# Recognition of a Gemella DUF669 protein by a helical minibinder

The target is a DUF669 domain-containing protein from Gemella. Its binding site consists largely of strands bearing aromatic and aliphatic side chains, bordered by lysine-rich loops.

Target sequence: MAIDFSKYDREVDLEGLKEDTQKAIENGGEFEEVPPGTYEVAISELELTMSKSDKPMVKIWYTILSGDYENNKIFQYQLVDKGQKLAIIKPLLEKLSDGEIEVSFESFAQYANLIDEIKEFAEENSLEYSLEYGENKKGFKTYKILEVFEG

The binder has 92 residues and lays its first helix across these strands, with its second and third helices reaching the loops.

Starting binder sequence: GLEDYLENYEDMQVLANEFNYISSLMMQRSDDDEEVEATLVEIAKIVLKKKKKFDEAFKILDKYEDKLENEDFSKEELKKLAKELKKDLENI

The predicted pose of the binder on its target:
Amino acid sequence: MAIDFSKYDREVDLEGLKEDTQKAIENGGEFEEVPPGTYEVAISELELTMSKSDKPMVKIWYTILSGDYENNKIFQYQLVDKGQKLAIIKPLLEKLSDGEIEVSFESFAQYANLIDEIKEFAEENSLEYSLEYGENKKGFKTYKILEVFEG
Amino acid sequence: GLEDYLENYEDMQVLANEFNYISSLMMQRSDDDEEVEATLVEIAKIVLKKKKKFDEAFKILDKYEDKLENEDFSKEELKKLAKELKKDLENI
């Protein structure tokens, strides 16, 4: 009852199967979380979106530019459905444009356009940041832009 | 994989945002009461463990946010409300 696998090998896309297998292994592996620390970063994502609970939310992704965690990402999400929440993220958003774009809220459509403008400004000027990525006493992640530079 | 990690991270951030808002309201209205604060610190630890029960946890947090925005509470009532929130989150 010997099976001739060489016949099956000829009929199967072995390169595709190897690639699919490796991709499945990578997707099933755990990702090492970036530890608290100070990192040099650039923005890779910045937008106003909706959470799965239908609340407006600022989404910010940072890419680490150097060091042990180079090319790893730091993720920040901030709900902005209330005035206190809008106030929390305002100084960070203003630092993302190096203070060149004042952040105000008049409407969510206006606010979304403002956030897009900040992203465009940061990209056009190749802005990079010193980001303090930490944890408060409640165990929740904290994010603070310490410095802004042109790369 | 990566997509599951990102969804869980976003879920945790959203829960943290909601709890921080509720916590801020309770602290302000209790005049920074130490017993309220101690209970809220305990709740924060519970919230960190609820990312895989996001829908249930978020509904609970949303309920307490609505209560705090629509009702007045004395300091003693805020102490009880914080303990009720803790119990509701522990039960899911």
């Amino acid at each position: 009852m010997a099976i001739d696998f060489s016949k099956y090998d000829r009929e199967v896309d072995l390169e595709g199967l190897k690639e699919d297998t490796q991709k499945a292994i990578e997707n099933g592996g755990e990702f090492e979380e970036v530890p608290p620390g100070t990192y040099e970063v650039a923005i890779s994502e910045l937008e106003l979106t909706m959470s799965k609970s239908d609340k407006p939310m600022v989404k910010i992704w940072y890419t680490i530019l150097s060091g042990d965690y180079e090319n790893n990402k730091i993720f920040q999400y901030q709900l902005v459905d209330k005035g206190q929440k809008l106030a929390i993220i305002k100084p960070l958003l203003e630092k993302l444009s190096d203070g060149e774009i004042e952040v105000s809220f008049e409407s969510f459509a206006q606010y979304a356009n403002l956030i897009d403008e900040i992203k465009e400004f940061a990209e056009e000027n190749s802005l990079e940041y010193s980001l303090e990525y930490g944890e408060n006493k409640k165990g929740f992640k904290t994010y603070k832009i310490l410095e802004v530079f042109e790369g | 994989g990566l997509e599951d990690y990102l969804e869980n991270y976003e879920d945790m951030q959203v829960l943290a945002n909601e709890f921080n808002y509720i916590s801020s309201l309770m602290m302000q209205r209790s005049d920074d009461d130490e017993e309220v604060e101690a209970t809220l610190v305990e709740i924060a630890k519970i919230v960190l463990k609820k990312k895989k029960k996001f829908d249930e946890a978020f509904k609970i947090l949303d309920k307490y946010e609505d209560k705090l925005e629509n009702e007045d509470f004395s300091k003693e009532e805020l102490k009880k409300l914080a303990k009720e929130l803790k119990k509701d989150l522990e039960n899911i």

All structures and binding effects described here are computed, and none has been checked by experiment. Each trial alters the working design, meaning the best design so far. Residues belong to the binder unless identified as the target's.

## The first helix and the aromatic strands

Trial 1 makes the substitution Tyr5Glu, replacing a ring that rests against target Phe31. Predicted binding is essentially unchanged, and Tyr5 stays. Glutamate still touches Phe31, which suggests that this contact does not require an aromatic partner.

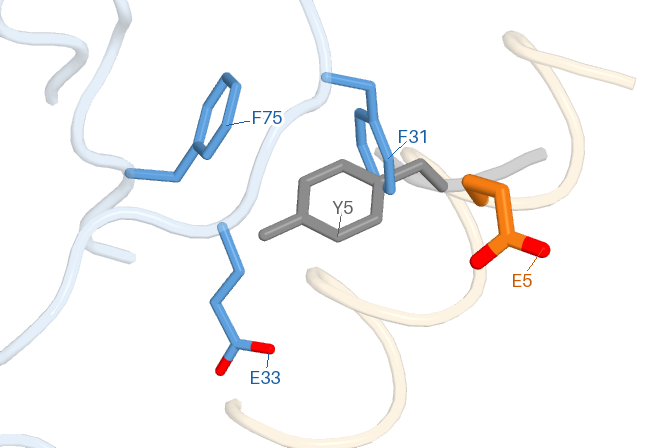
Tyr5Glu, with the old side chain in gray, the new one in orange, and target Phe31, Glu33 and Phe75 in blue. Each close-up shows one of several predicted models, with close polar atoms joined by dashes; the text follows the consensus of the predictions, so the two can differ.

Trial 2 introduces Glu10Phe, where the glutamate lies against target Met57 and Tyr77. The modelled interface deteriorates sharply. Phenylalanine meets target Phe75 and Tyr77 but leaves Met57, while Leu6 loses target Trp61. A rigid ring probably fits this space poorly, despite its aromatic surroundings.

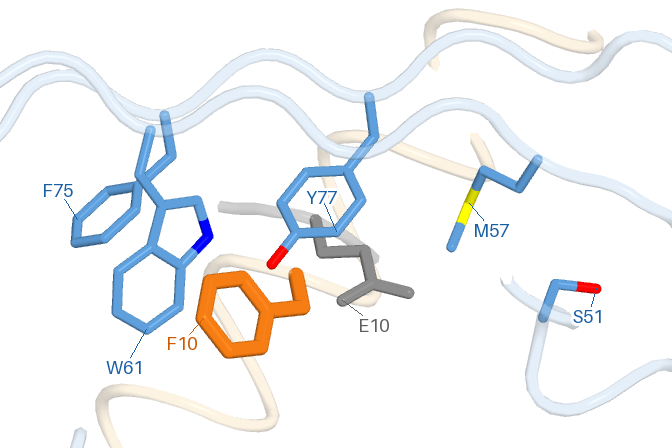
Glu10Phe among target Met57, Trp61, Phe75 and Tyr77.

Trial 3 combines Glu10Gln with Gln13Val. Gln13 lies against target Tyr77 and hydrogen-bonds to its backbone and to target Tyr143. Computed binding falls steeply. Both new residues touch Tyr77, but those hydrogen bonds and the Met57 contact disappear. Valine's lack of a polar group is a plausible cause, although this trial cannot separate the substitutions.

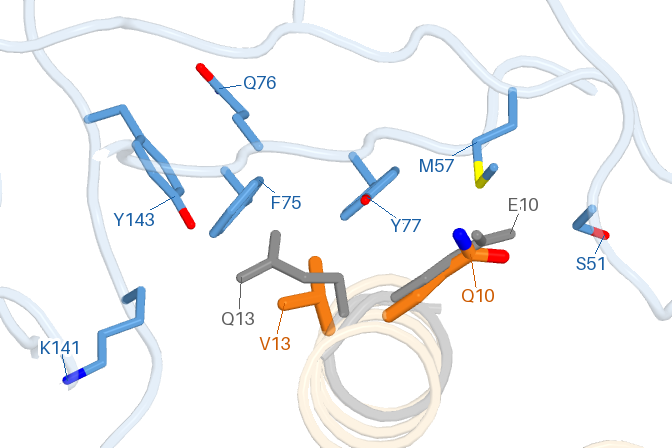
Glu10Gln and Gln13Val near target Met57, Tyr77 and Tyr143.

## The lysine loops and neighbouring strands

Trial 4 makes Asn20Asp farther along the first helix, where asparagine contacts target Phe140. The substitution is predicted to be helpful and enters the working design. Aspartate keeps that contact and adds a salt bridge to target Lys138. The likely benefit is a complementary charge with almost no change in shape.

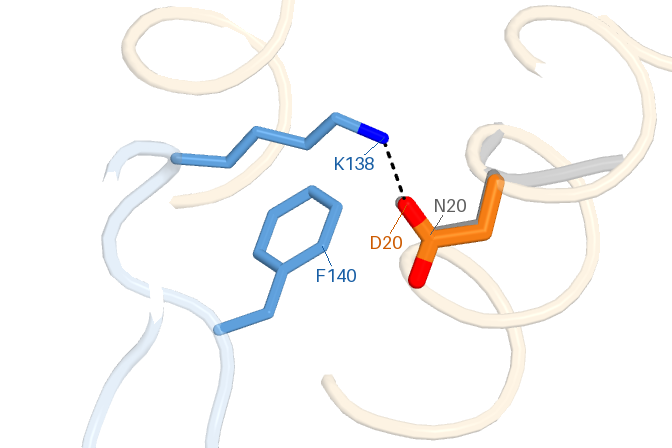
Asn20Asp beside target Lys138 and Phe140.

Trial 5 shortens two acids through Glu10Asp and Glu37Asp. Glu10 touches target Met57 and Tyr77, while Glu37, in the second helix, pairs with target Lys137. Predicted binding is reduced. Asp10 hydrogen-bonds to Tyr77 but no longer reaches Met57, and Asp37 pairs with target Lys137 and Lys138. Lost reach at position 10 may outweigh the added polar contacts, though either substitution could be responsible.

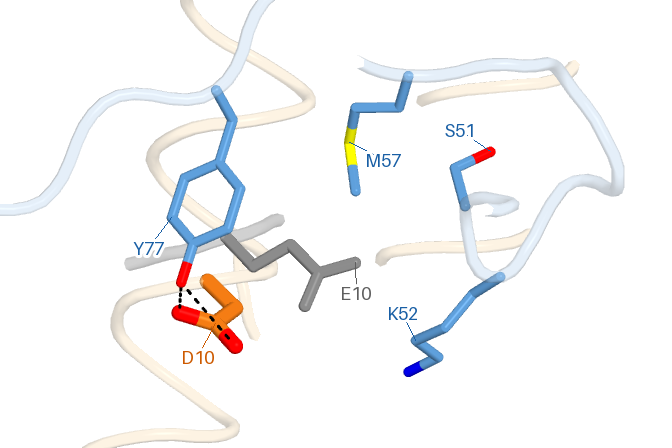
Glu10Asp with target Ser51, Lys52, Met57 and Tyr77.

Trial 6 pairs Lys45Thr, at a second-helix position without a stable target contact, with Phe54Gln, at a third-helix position touching target Lys52. The pair is predicted to be harmless but is not retained. Neither new residue engages the target steadily. Asp55 forms a salt bridge with Lys52, perhaps compensating for the missing ring.

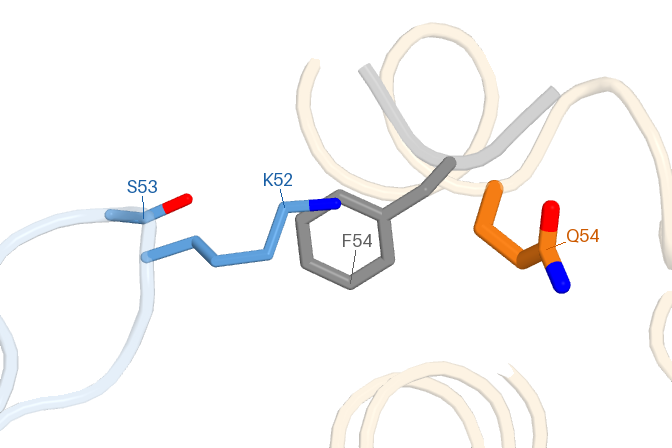
Phe54Gln near target Lys52 and Ser53.

## The middle of the first helix

Trial 7 introduces Asn17Glu and Phe54Arg. Asn17 fits against target Gln78 and Leu79 and hydrogen-bonds to the Leu79 backbone, while Phe54 touches target Lys52. Computed binding drops substantially. Glu17 hydrogen-bonds to Gln78 but loses Leu79, Arg54 finds no lasting partner, and Tyr9 loses hydrogen bonds to target Phe75 and Tyr143. Since Phe54 appears replaceable in trial 6, the longer side chain at 17 is the likelier cause.

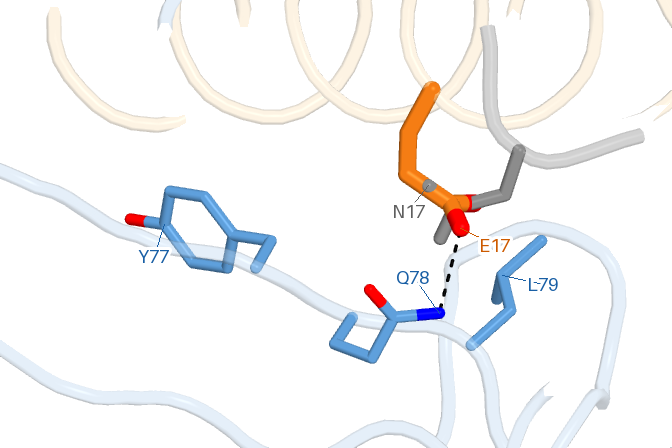
Asn17Glu alongside target Tyr77, Gln78 and Leu79.

Trial 8 replaces the same backbone-bonded asparagine through Asn17Met and adds Lys45Glu away from the contacts. The combination is predicted to be very harmful. Methionine only grazes target Tyr77 and Gln78, Glu45 remains unengaged, and Gln13 loses its bond to the Tyr77 backbone. This stretch of target backbone seems to need a short polar partner, although Glu45 may also contribute.

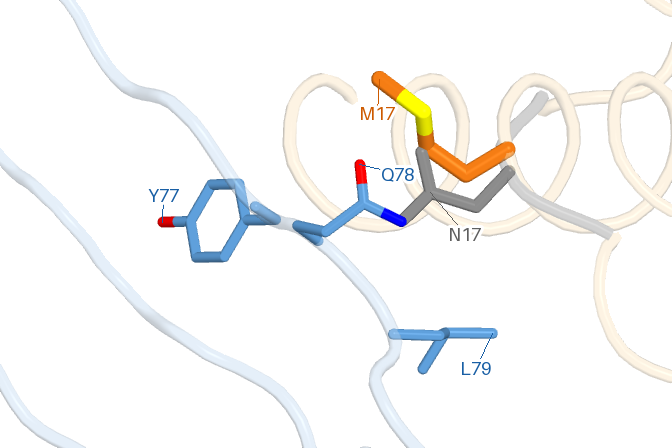
Asn17Met alongside target Tyr77, Gln78 and Leu79.

Trial 9 makes Glu10Gln alone, at the contact with target Met57 and Tyr77. Predicted binding holds level, and the working design keeps Glu10. Glutamine preserves both contacts, so length and shape appear to matter more here than charge. This also points to Gln13Val as the main liability in trial 3.

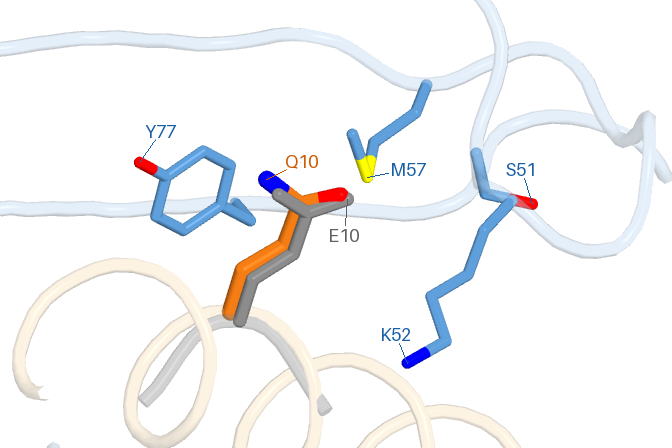
Glu10Gln with target Ser51, Lys52, Met57 and Tyr77.

Trial 10 joins Tyr5Leu to Glu18Tyr. In the working design, Tyr5 contacts target Phe31 and Glu33, and Glu18 pairs with target Lys85 while lying near the like charge of target Asp81. The modelled interface deteriorates markedly. Leu5 only brushes the target, Tyr18 exchanges the salt bridge for packing against target Lys55 and Leu79, and Tyr9 again loses hydrogen bonds. Either substitution could be unsettling the helix.

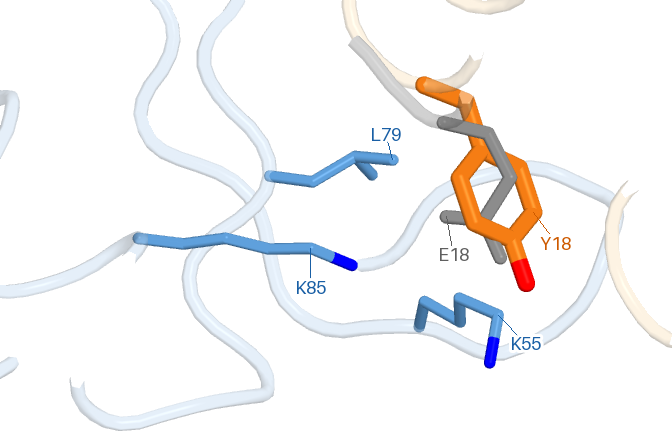
Glu18Tyr among target Lys55, Leu79 and Lys85.

## The flanks of the site

Trial 11 combines Leu6Tyr with Phe58Val. Leu6 sits against target Trp61 and Phe75, and Phe58, in the third helix, against target Ser53 and Lys55. Computed binding stays about the same, and neither substitution is kept. Tyr6 retains both aromatic partners, whereas Val58 scarcely reaches Ser53. Both positions seem tolerant, unless opposing effects cancel.

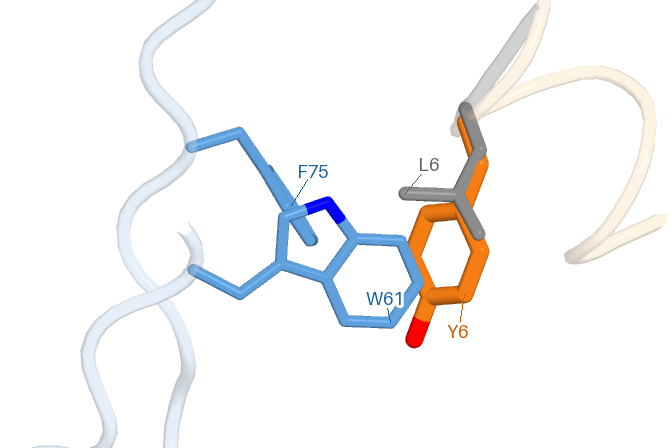
Leu6Tyr beside target Trp61 and Phe75.

Trial 12 makes Val47Phe in the second helix, where valine has only a glancing contact with target Phe140. The substitution is predicted to be harmful. Phenylalanine engages Phe140 no more closely, and the contacts do not explain the decline.

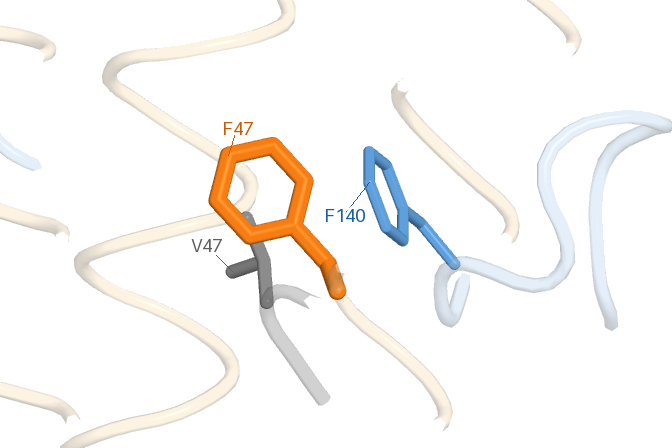
Val47Phe near target Phe140.

Trial 13 swaps an amide and an acid through Asn17Asp and Asp20Asn. Asn17 bonds to the backbone of target Leu79, and Asp20 pairs with target Lys138. Computed binding goes down. Asp17 preserves the asparagine's contacts, while Asn20 offers Lys138 a hydrogen bond in place of a salt bridge. Undoing trial 4 could account for the loss, so Asp17 is not necessarily unfavorable.

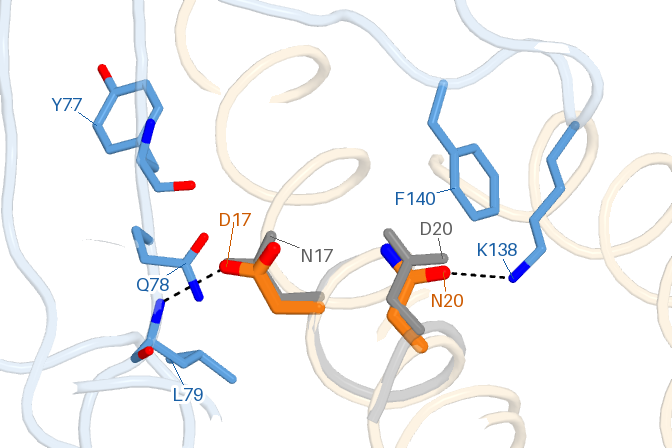
Asn17Asp and Asp20Asn with target Gln78, Leu79, Lys138 and Phe140.

Trial 14, Ala44Gly, removes a second-helix methyl group that touches target Lys138 and Phe140. Predicted binding is effectively unchanged, and Ala44 remains. Glycine makes little contact with either, but Phe19 now meets Lys138 and Val41 meets target Lys137, possibly offsetting the loss.

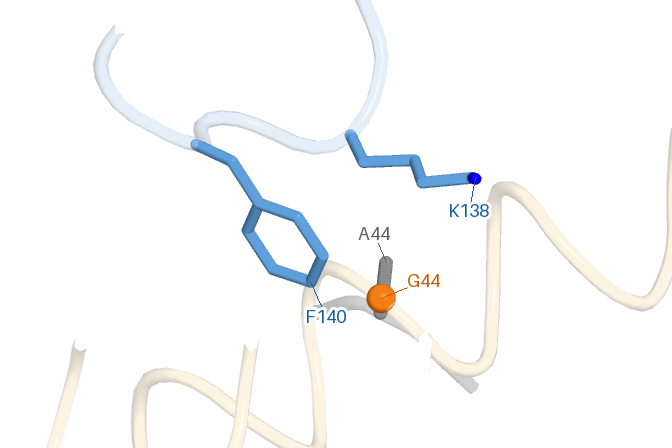
Ala44Gly beside target Lys138 and Phe140.

Trial 15 pairs Asp4Thr with Glu69Asp. Asp4, early in the first helix, has no regular target partner, and Glu69, in the third, forms a salt bridge with target Lys82. The modelled interface improves, and both substitutions are retained. Thr4 remains unengaged and Asp69 keeps the bridge. Elsewhere, Glu65 gains packing against Lys82 and Glu18 against target Leu79, while Glu37 loses target Lys137. The shorter acid may let neighbouring residues settle closer, but neither substitution can be credited alone.

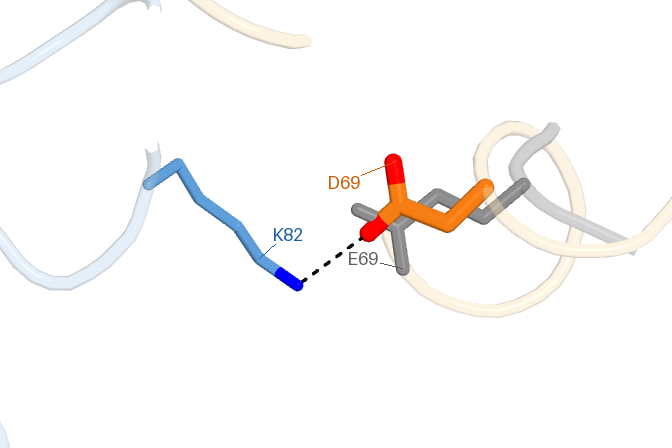
Glu69Asp beside target Lys82.

## The interface as a whole

The best design carries Asp4Thr, Asn20Asp and Glu69Asp. Its predicted binding is greatly improved over the start, and its interface is modelled with confidence.

Final binder sequence: GLETYLENYEDMQVLANEFDYISSLMMQRSDDDEEVEATLVEIAKIVLKKKKKFDEAFKILDKYEDKLDNEDFSKEELKKLAKELKKDLENI

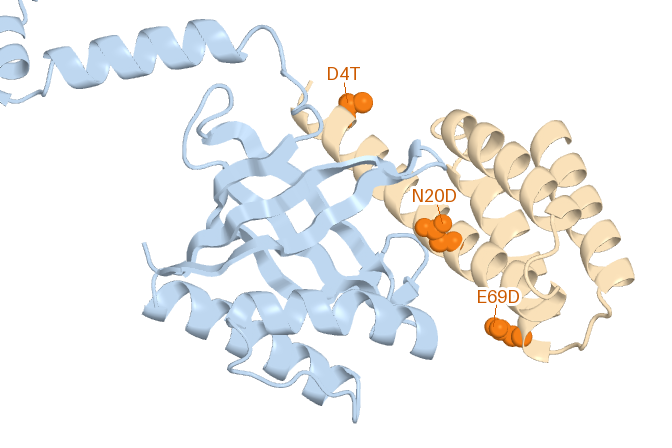
The final complex, with the target in pale blue, the binder in pale orange, and side chains that differ from the start as orange spheres.

The predictions favor an interface carried by the first helix. Leu2, Tyr5, Leu6 and Tyr9 cover the target's aromatic patch, Val14 meets target Leu79, and Ala16 and Phe19 join second-helix Leu48 around target Phe140. Within this packing, Tyr9, Gln13 and Asn17 supply polar groups that bond to the backbone of target Phe75, Tyr77 and Leu79, respectively. Position 10 suits a long, slender glutamate or glutamine. Acids at 11, 18, 20, 62, 65 and 69 complement the surrounding target lysines, with the clearest evidence for Asp20.

The models allow some latitude at 5, 6, 44, 45, 54 and 58. They disfavor phenylalanine at 10 or 47. On the less direct evidence of paired substitutions, they also argue against shortening residue 10, removing the amide at 13, lengthening residue 17, or combining leucine at 5 with tyrosine at 18.